# Nanobody substitutions against a Bacteroidota ABM domain-containing protein

The target, an ABM domain-containing protein from Bacteroidota: MKPATAFPLLLAGALLAYSCSRPAGKAPAAAPQNMMIRLSEIEIEPRYLAEYTAILREESASSVRLEPGVISIYPMQQQAAPQQIRILEIYASQEAYQAHLKTPHFQKYKTSTLPMVKALRLIDMQAIDPATMPALFRKLQR

The starting binder, a nanobody (VHH): DVQLQASGGGSVQAGGSLRLSCVASQNISRMNLLGWYRQVPGSQRERVALIFGDITSSAGSVEGRFTISRDNAKNSIYLQMNNLKPEDSAVYYCRASSSGDYWGQGTQVTVSS

Computed backbone of the complex, before any changes:
């Protein structure tokens, strides 16, 4: 008797091995009253704008990909004054924010870019309609 | 409004040390970007050192000689200035950027050769 009758399962497993990637994990469900929401207003010295933007793009992408507690780091710039950066930051909790500050990718970002910053304001925000937020982000997945 | 009071300036010979202090009228633990700037007459203010949380940055001209720090319990920002040079002579200003942008009144540092 062969317990090797699981060979079809191994073949299915082997055929699925390269295709057995699960869908990318969904953003962690955050309790709305526990979320930390912030608008960062950053003015960048104009001579550093291109370098800063490249570093910010990499940091924001790394944070969202690597940290389940980072719901949003969404960087934007004013069209008429691109040195005026705005970042919509959403963390699952205060603890998620504190963990984010300790990551190597955030530390590298801040150490590299701090000399480029002319002004920085971090404005605490409160969601007016947190129940709609998940629906908004899901529209981008289509 | 946040009021910032800078102190600790004075006269010192080259190679000496000074520690500048800046006391804020409000809790600095919620202030996001703190720093020290300096200005000589006829020039623009230049950045000397910045601190965000525990992360610091210094201008290249003072790297390794000046250290910015903060003490949230004392609502204070510090600049430790070592191995001072005559070109460090300036009025030093502390700055806090939070929901607004606030400056101290300045403290004079004079370094003689």
């Amino acid at each position: 008797m062969k317990p090797a009758t699981a060979f079809p399962l191994l073949l299915a497993g082997a055929l699925l091995a390269y295709s057995c990637s699960r869908p990318a994990g969904k953003a962690p469900a955050a309790a709305p009253q526990n979320m930390m929401i912030r608008l960062s207003e950053i003015e960048i010295e104009p001579r550093y704008l291109a370098e800063y933007t490249a570093i910010l793009r990499e940091e924001s992408a790394s944070s969202v990909r690597l940290e389940p507690g980072v719901i949003s780091i969404y960087p934007m710039q004013q069209q008429a004054a691109p040195q005026q950066i705005r970042i919509l930051e959403i963390y699952a909790s205060q603890e998620a924010y504190q963990a984010h500050l300790k990551t190597p990718h955030f530390q590298k970002y801040k150490t590299s870019t701090l000399p480029m910053v002319k002004a920085l304001r971090l404005i605490d925000m409160q969601a007016i309609d947190p129940a709609t937020m998940p629906a908004l982000f899901r529209k981008l997945q289509r | 409004d946040v009021q910032l009071q800078a102190s600790g300036g004075g006269s010192v010979q080259a190679g000496g040390s000074l520690r500048l202090s800046c006391v804020a009228s409000q809790n600095i633990s919620r202030m996001n970007l703190l720093g020290w700037y300096r200005q000589v007459p006829g020039s623009q203010r230049e950045r000397v050192a910045l601190i965000f949380g525990d992360i610091t940055s210094s201008a290249g001209s003072v790297e390794g000689r000046f250290t910015i720090s903060r003490d949230n319990a004392k609502n204070s920002i510090y600049l430790q200035m070592n191995n001072l040079k005559p070109e460090d002579s300036a009025v030093y200003y502390c700055r806090a950027s939070s929901s607004g942008d606030y400056w101290g009144q300045g403290t004079q540092v004079t370094v003689s050769s």

The site combines a helical stretch of the target, including Phe106, Lys110 and Leu114, with a strand running from Lys118 to Asp124. The binder's CDR2 loop lies mainly against the helical part, while CDR1 and CDR3 meet the strand. Numbering is sequential along each chain and follows no antibody scheme.

Every structure here, and every gain, loss or tie, is computed rather than measured. Each trial is compared with the working design, the best so far.

## The helix and the strand edge

Problem: In trial 1, is the target predicted to be bound less tightly after Phe52Arg?

Solution: Yes, less tightly. The binder's Phe52, in CDR2, rests against target Phe106, Lys110, Leu120 and Leu122. With arginine there is no reliable pose, which suggests that this design depends on the ring's nonpolar contacts. Phe52 stays.

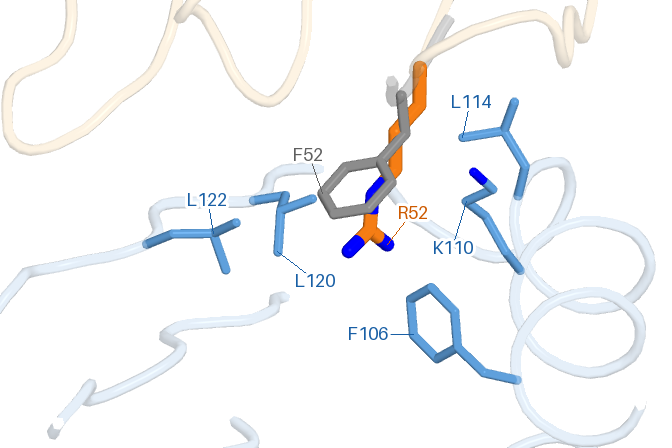
Phe52Arg near target Phe106, Lys110, Leu120 and Leu122, with the old side chain gray, the new one orange and target residues blue. Each close-up shows one of several predicted models, with close polar atoms joined by dashes; the text goes by what most predictions agree on, which may be fewer bonds.

Problem: Trial 2 offers Ser57Ala + Ser99Gln. If I order this variant, should I expect better or worse binding?

Solution: Better; predicted binding improves, and both substitutions enter the working design. In CDR2, Ala57 keeps serine's contacts with target Leu114 and Pro115, nonpolar neighbors that suit a methyl group. In CDR3, the longer Gln99 retains the backbone hydrogen bond to target Arg121 and adds a hydrogen bond to Asp124. Either change could be responsible.

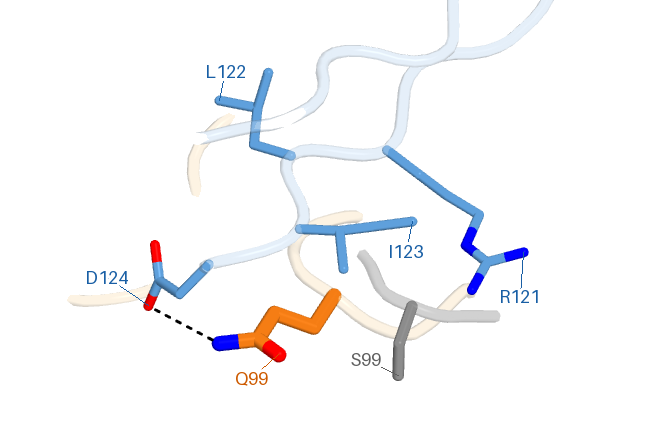
Ser99Gln beside target Arg121, Leu122, Ile123 and Asp124.

## CDR2 and the helical face

Problem: Does Ile55Leu + Ser58Tyr, in trial 3, make the nanobody a weaker predicted binder?

Solution: Yes, much weaker, and the pair is dropped. The binder's Ile55 lies against target Lys110 and Thr111, while Ser58 has no lasting contact. The variant cannot be placed with confidence, so contacts cannot show whether the altered branching or the added ring is at fault.

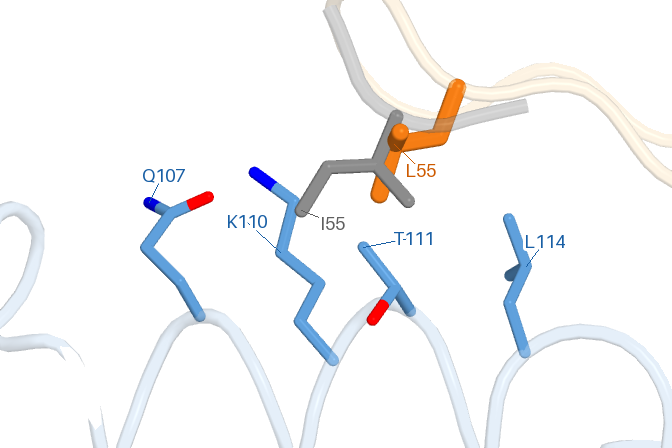
Ile55Leu near target Gln107, Lys110, Thr111 and Leu114.

Problem: Is predicted binding worse or better with Leu50Ile + Ile55Val in trial 4?

Solution: Far worse, so neither is kept. The binder's Leu50 touches target Leu114, and Ile55 touches Lys110 and Thr111. Both replacements are still nonpolar, yet no dependable pose emerges. Shape may matter here, since one substitution moves a branch and the other shortens a side chain.

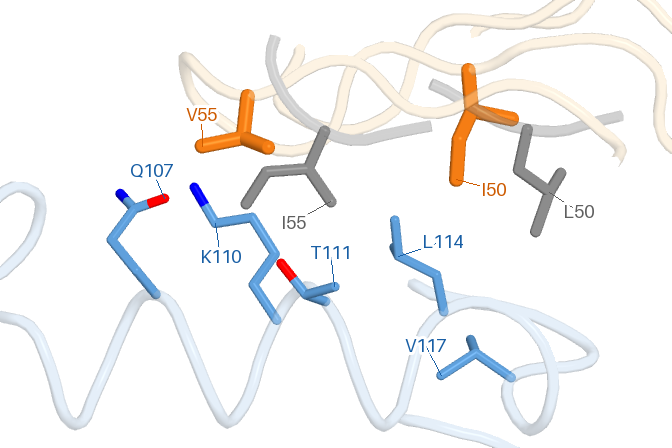
Leu50Ile + Ile55Val near target Lys110, Thr111, Leu114 and Val117.

Problem: Should the target be expected to be held less tightly after trial 5's Phe52Val + Ser97Asp?

Solution: Yes, far less tightly; the pair is discarded and its pose is uncertain. Valine may be too short to replace the binder's Phe52 against target Phe106, Lys110, Leu114 and Leu120. Asp97 also puts a charge where CDR3's serine grazes the nonpolar target Leu120.

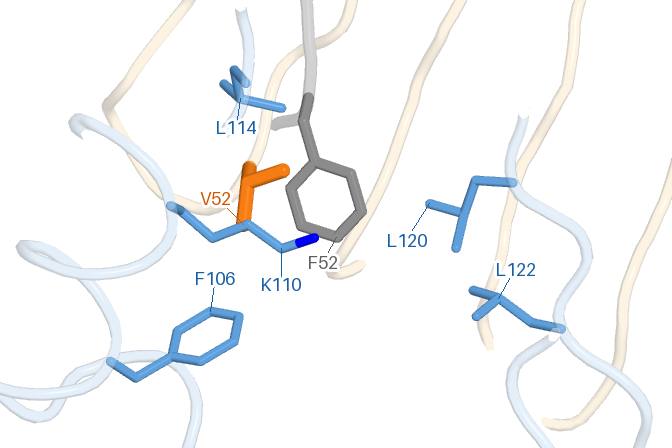
Phe52Val among target Phe106, Lys110, Leu114, Leu120 and Leu122.

Problem: I am considering Phe52Arg on the current working design for trial 6. Is it predicted to bind better or worse?

Solution: Far worse, and Phe52 remains. The binder's Arg52 still reaches target Lys110, Leu114 and Leu120, but misses Phe106. The pose shifts: binder Leu33 gains contact with target Ala119, while Gln99 loses its hydrogen bond to target Asp124. The cost may therefore extend beyond the missing ring.

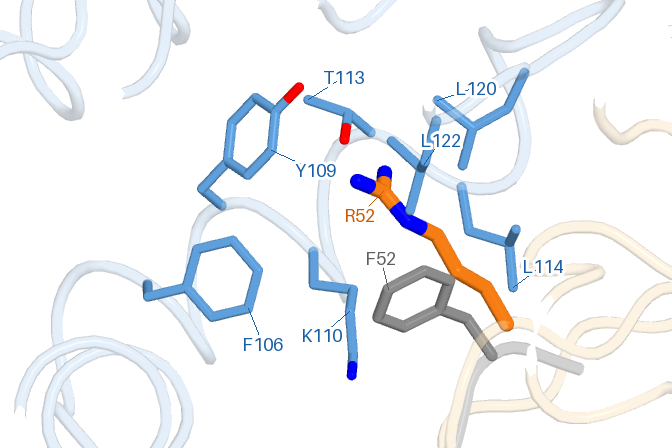
Phe52Arg with target Phe106, Lys110, Leu114 and Leu120.

## CDR2 and CDR3 across the site

Problem: In trial 7, does Ile55Leu + Gly100Arg weaken predicted binding?

Solution: No, it strengthens it, and both are carried forward. The binder's Leu55 keeps the contacts with target Lys110 and Thr111, and Arg100 brushes target Arg121, which glycine did not reach.

Other contacts rearrange. Binder Leu33 gains target Ala119, framework Tyr37 hydrogen-bonds to the target's Lys118 backbone, Leu50 trades target Leu114 for Val117, and Phe52 leaves target Phe106. This reseating may explain the gain, though neither substitution can take sole credit. Leucine's acceptance here casts suspicion on Ser58Tyr in trial 3.

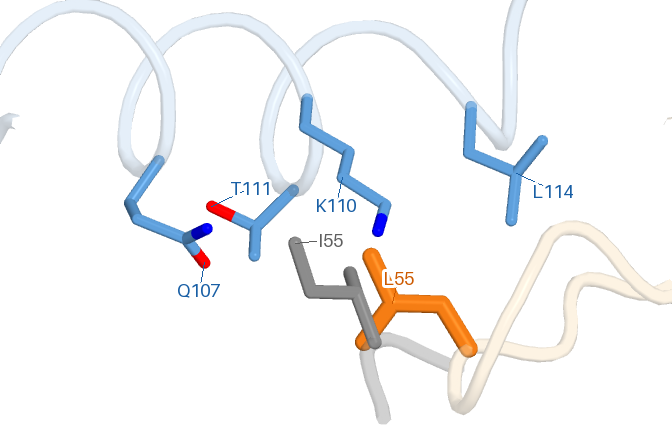
Ile55Leu beside target Gln107, Lys110, Thr111 and Leu114.

Problem: Does modelled binding become worse or better with trial 8's Leu55Tyr + Ser97Arg?

Solution: Far worse, with no trustworthy pose, and neither is kept. Tyrosine may crowd the spot where the binder's Leu55 meets target Lys110 and Thr111. Arg97 adds bulk and positive charge where serine only skims target Leu120 and the positive Arg121.

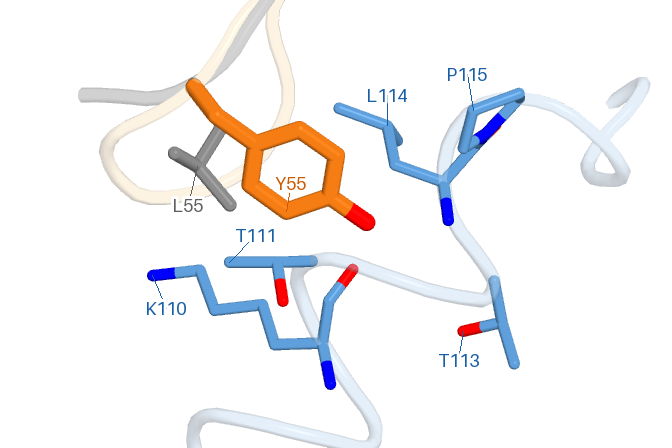
Leu55Tyr, laid onto the working design's pose, near target Lys110, Thr111 and Leu114.

Problem: Is a looser hold on the target predicted after Leu50Ile + Leu55His in trial 9?

Solution: Yes, looser, so both leucines stay. The binder's Ile50 preserves contact with target Val117, while the more polar His55 keeps Lys110 but exchanges Thr111 for Leu114. Binder Ala57 loses target Pro115. Framework Arg47 gains a salt bridge to target Glu45, and Gln99 a hydrogen bond to the target's Asp124 backbone, but these apparently cannot offset the altered fit at the helix.

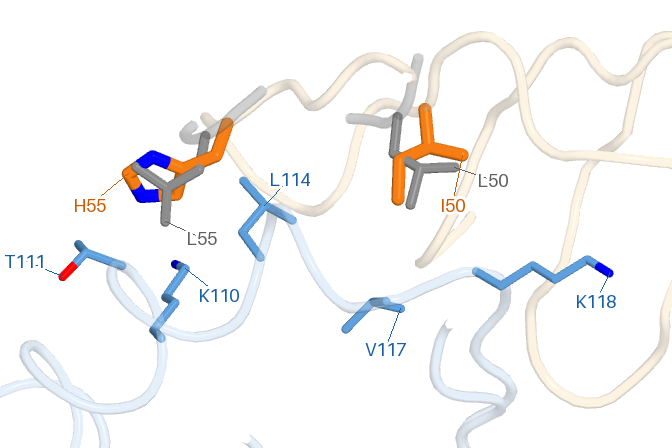
Leu50Ile + Leu55His near target Lys110, Thr111, Leu114 and Val117.

Problem: Before ordering Ser97Arg + Ser98Gln from trial 10, should I expect better or worse binding?

Solution: Far worse; predicted binding drops sharply and both serines stay. The binder's Ser97 lightly touches target Leu120 and Arg121, and Ser98 forms a backbone-to-backbone hydrogen bond with target Leu122. The variant has no convincing pose. Larger side chains may keep CDR3 from lying so close to the strand.

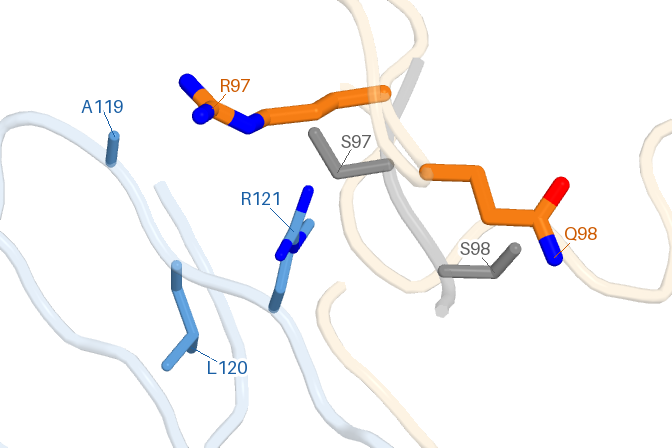
Ser97Arg + Ser98Gln beside target Ala119, Leu120 and Arg121.

## CDR1 against the strand

Problem: Does trial 11's Leu33Ile make this a weaker binder in the prediction?

Solution: Yes, much weaker, and it is rejected. The binder's Leu33 sits against target Ala119 and Leu120, whereas isoleucine yields no reliable placement. The two are equal in size and both nonpolar, so branching next to the backbone is the likely difficulty.

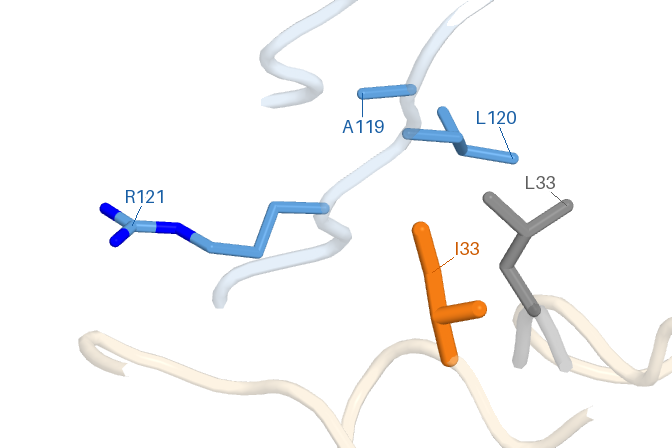
Leu33Ile beside target Ala119, Leu120 and Arg121.

Problem: Is computed binding worse or better with Leu33Phe in trial 12?

Solution: Worse, so Leu33 stays. The ring keeps the contacts with target Ala119 and Leu120, but CDR2's contacts change. Binder Leu50 and Leu55 gain target Leu114, while Leu50 loses Val117 and Ala57 loses Pro115. The extra bulk may nudge the binder into a poorer fit.

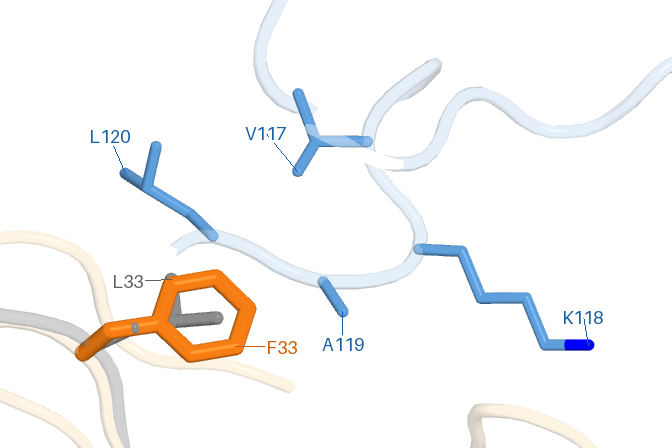
Leu33Phe near target Val117, Lys118, Ala119 and Leu120.

## Around target Arg121 and Lys110

Problem: Will the modelled complex hold less tightly after trial 13's Ser97Met + Asp101Phe?

Solution: Yes, far less tightly, and the pair is dropped. The pose is uncertain. Phenylalanine removes the negative charge of CDR3's Asp101, which lies against target Arg121, and methionine enlarges Ser97 beside target Leu120 and Arg121. Every variant enlarging position 97 fares badly, though always with a second substitution.

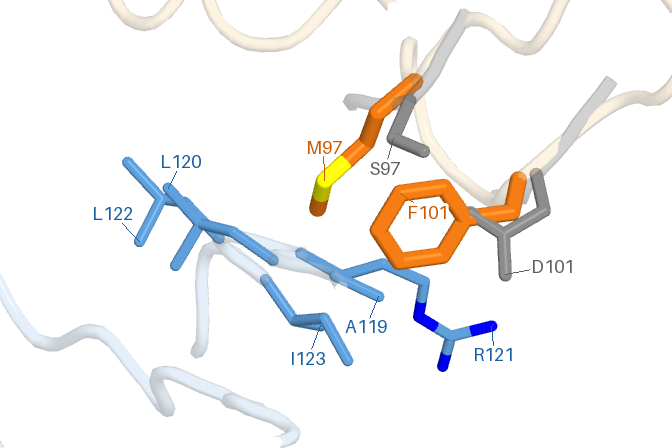
Ser97Met + Asp101Phe, laid onto the working design's pose, beside target Leu120 and Arg121.

Problem: Trial 14 puts Phe52Arg on the present working design. If I order it, is better or worse binding predicted?

Solution: Better; predicted binding improves and Arg52 is kept. It preserves the binder's contacts with target Lys110, Leu114 and Leu120, presumably through its long hydrocarbon stem. Binder Arg47 gains a salt bridge to target Glu45, although like charges now meet at binder Arg52 and target Lys110, and at binder Arg95 and target Arg121.

Unlike in trials 1 and 6, Phe52 has already left target Phe106, so replacing it may cost less. The contacts explain the reversal only in part.

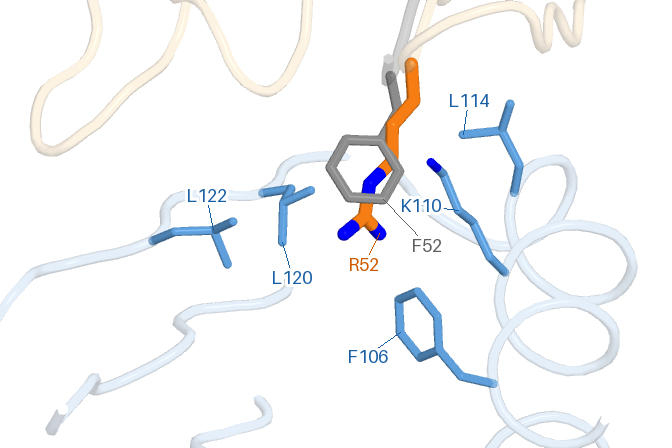
Phe52Arg among target Phe106, Lys110, Leu114, Leu120 and Leu122.

## The flanks of CDR1 and CDR3

Problem: In trial 15, is Arg30Gly + Met31Phe expected to make the binder weaker?

Solution: No, predicted binding is about the same, and the working design stands. Neither CDR1 position has a stable target contact before or after, which probably explains why such different side chains matter so little.

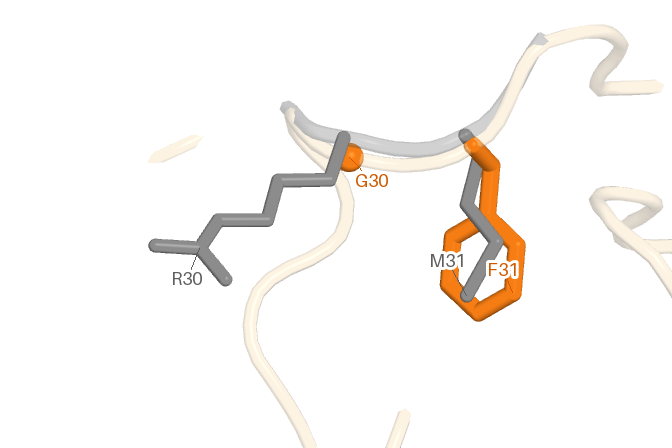
Arg30Gly + Met31Phe, with no target residue close enough to draw.

Problem: Is predicted binding worse or better with Asp101Glu in trial 16?

Solution: Neither; it is essentially unchanged, and Asp101 stays. The binder's aspartate forms a salt bridge with target Arg121, which the longer glutamate only grazes. Binder Gln99 also loses target Ile123. Compensation may come from new hydrogen bonds, between Ser97 and the target's Leu120 backbone and between Gln99's backbone and target Arg121. Binder Arg95 also no longer sits near that positive residue.

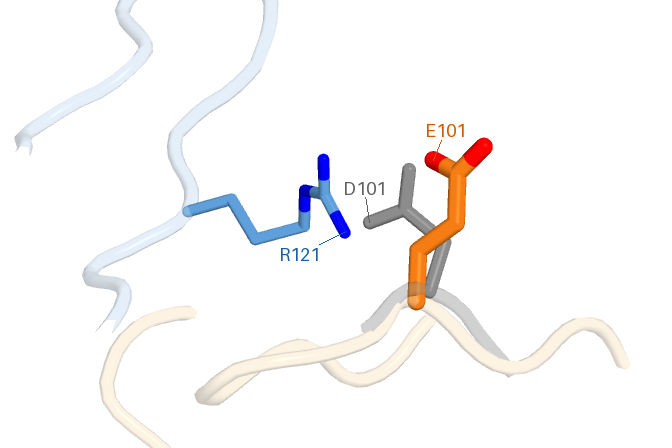
Asp101Glu beside target Arg121.

Problem: Is the target predicted to be bound less tightly after Arg30Gly + Met31Phe + Asn32Val in trial 17?

Solution: No, more tightly, and all three are kept. Binder positions 30 and 31 remain out of steady contact. Val32 retains asparagine's contact with target Leu122 and adds Leu120, setting a nonpolar side chain against nonpolar partners. Since the other two substitutions were neutral in trial 15, Asn32Val is the likely source of the gain.

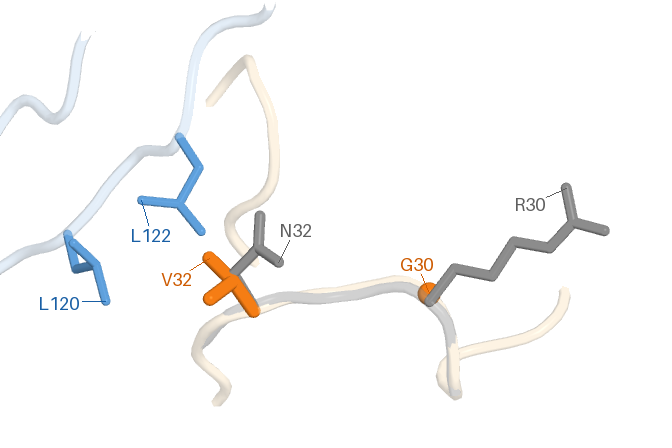
Arg30Gly and Asn32Val, with target Leu120 and Leu122.

## What the target wants from a binder

The best design carries Arg30Gly + Met31Phe + Asn32Val + Phe52Arg + Ile55Leu + Ser57Ala + Ser99Gln + Gly100Arg. It is predicted to bind far better than the starting nanobody, with a confidently modelled interface.

Its sequence: DVQLQASGGGSVQAGGSLRLSCVASQNISGFVLLGWYRQVPGSQRERVALIRGDLTASAGSVEGRFTISRDNAKNSIYLQMNNLKPEDSAVYYCRASSQRDYWGQGTQVTVSS

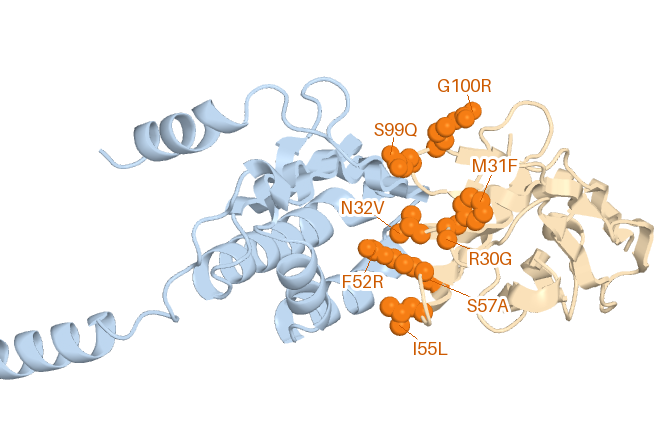
The whole final complex, with the target pale blue, the binder pale orange and side chains that differ from the start as orange spheres.

The predictions favor closely fitted nonpolar side chains. Binder Val32 and Leu33 cover the target strand at Ala119, Leu120 and Leu122. Leu50 meets target Val117, while Leu55 and the small Ala57 cover the helical stretch from Lys110 to Pro115. Position 52 appears to need a long or large side chain reaching target Lys110, Leu114 and Leu120, with arginine favored only after the surrounding contacts rearrange.

Polar contacts complete the modelled interface. Binder Ser98 pairs with the target's Leu122 backbone, Gln99 hydrogen-bonds to target Asp124, and Asp101 pairs with target Arg121, though glutamate does about as well. In the framework, Tyr37 bonds to the target's Lys118 backbone, and Arg47 reaches target Glu45 and the backbone of Pro115 and Val117.

The predictions disfavor isoleucine or phenylalanine at binder position 33. Less certainly, because these were tried only in pairs, they argue against rings at 55 and 58, valine at 52 or 55, isoleucine at 50, bulk at 97 and 98, and phenylalanine at 101. A substitution's predicted value can reverse as the rest of the binder changes.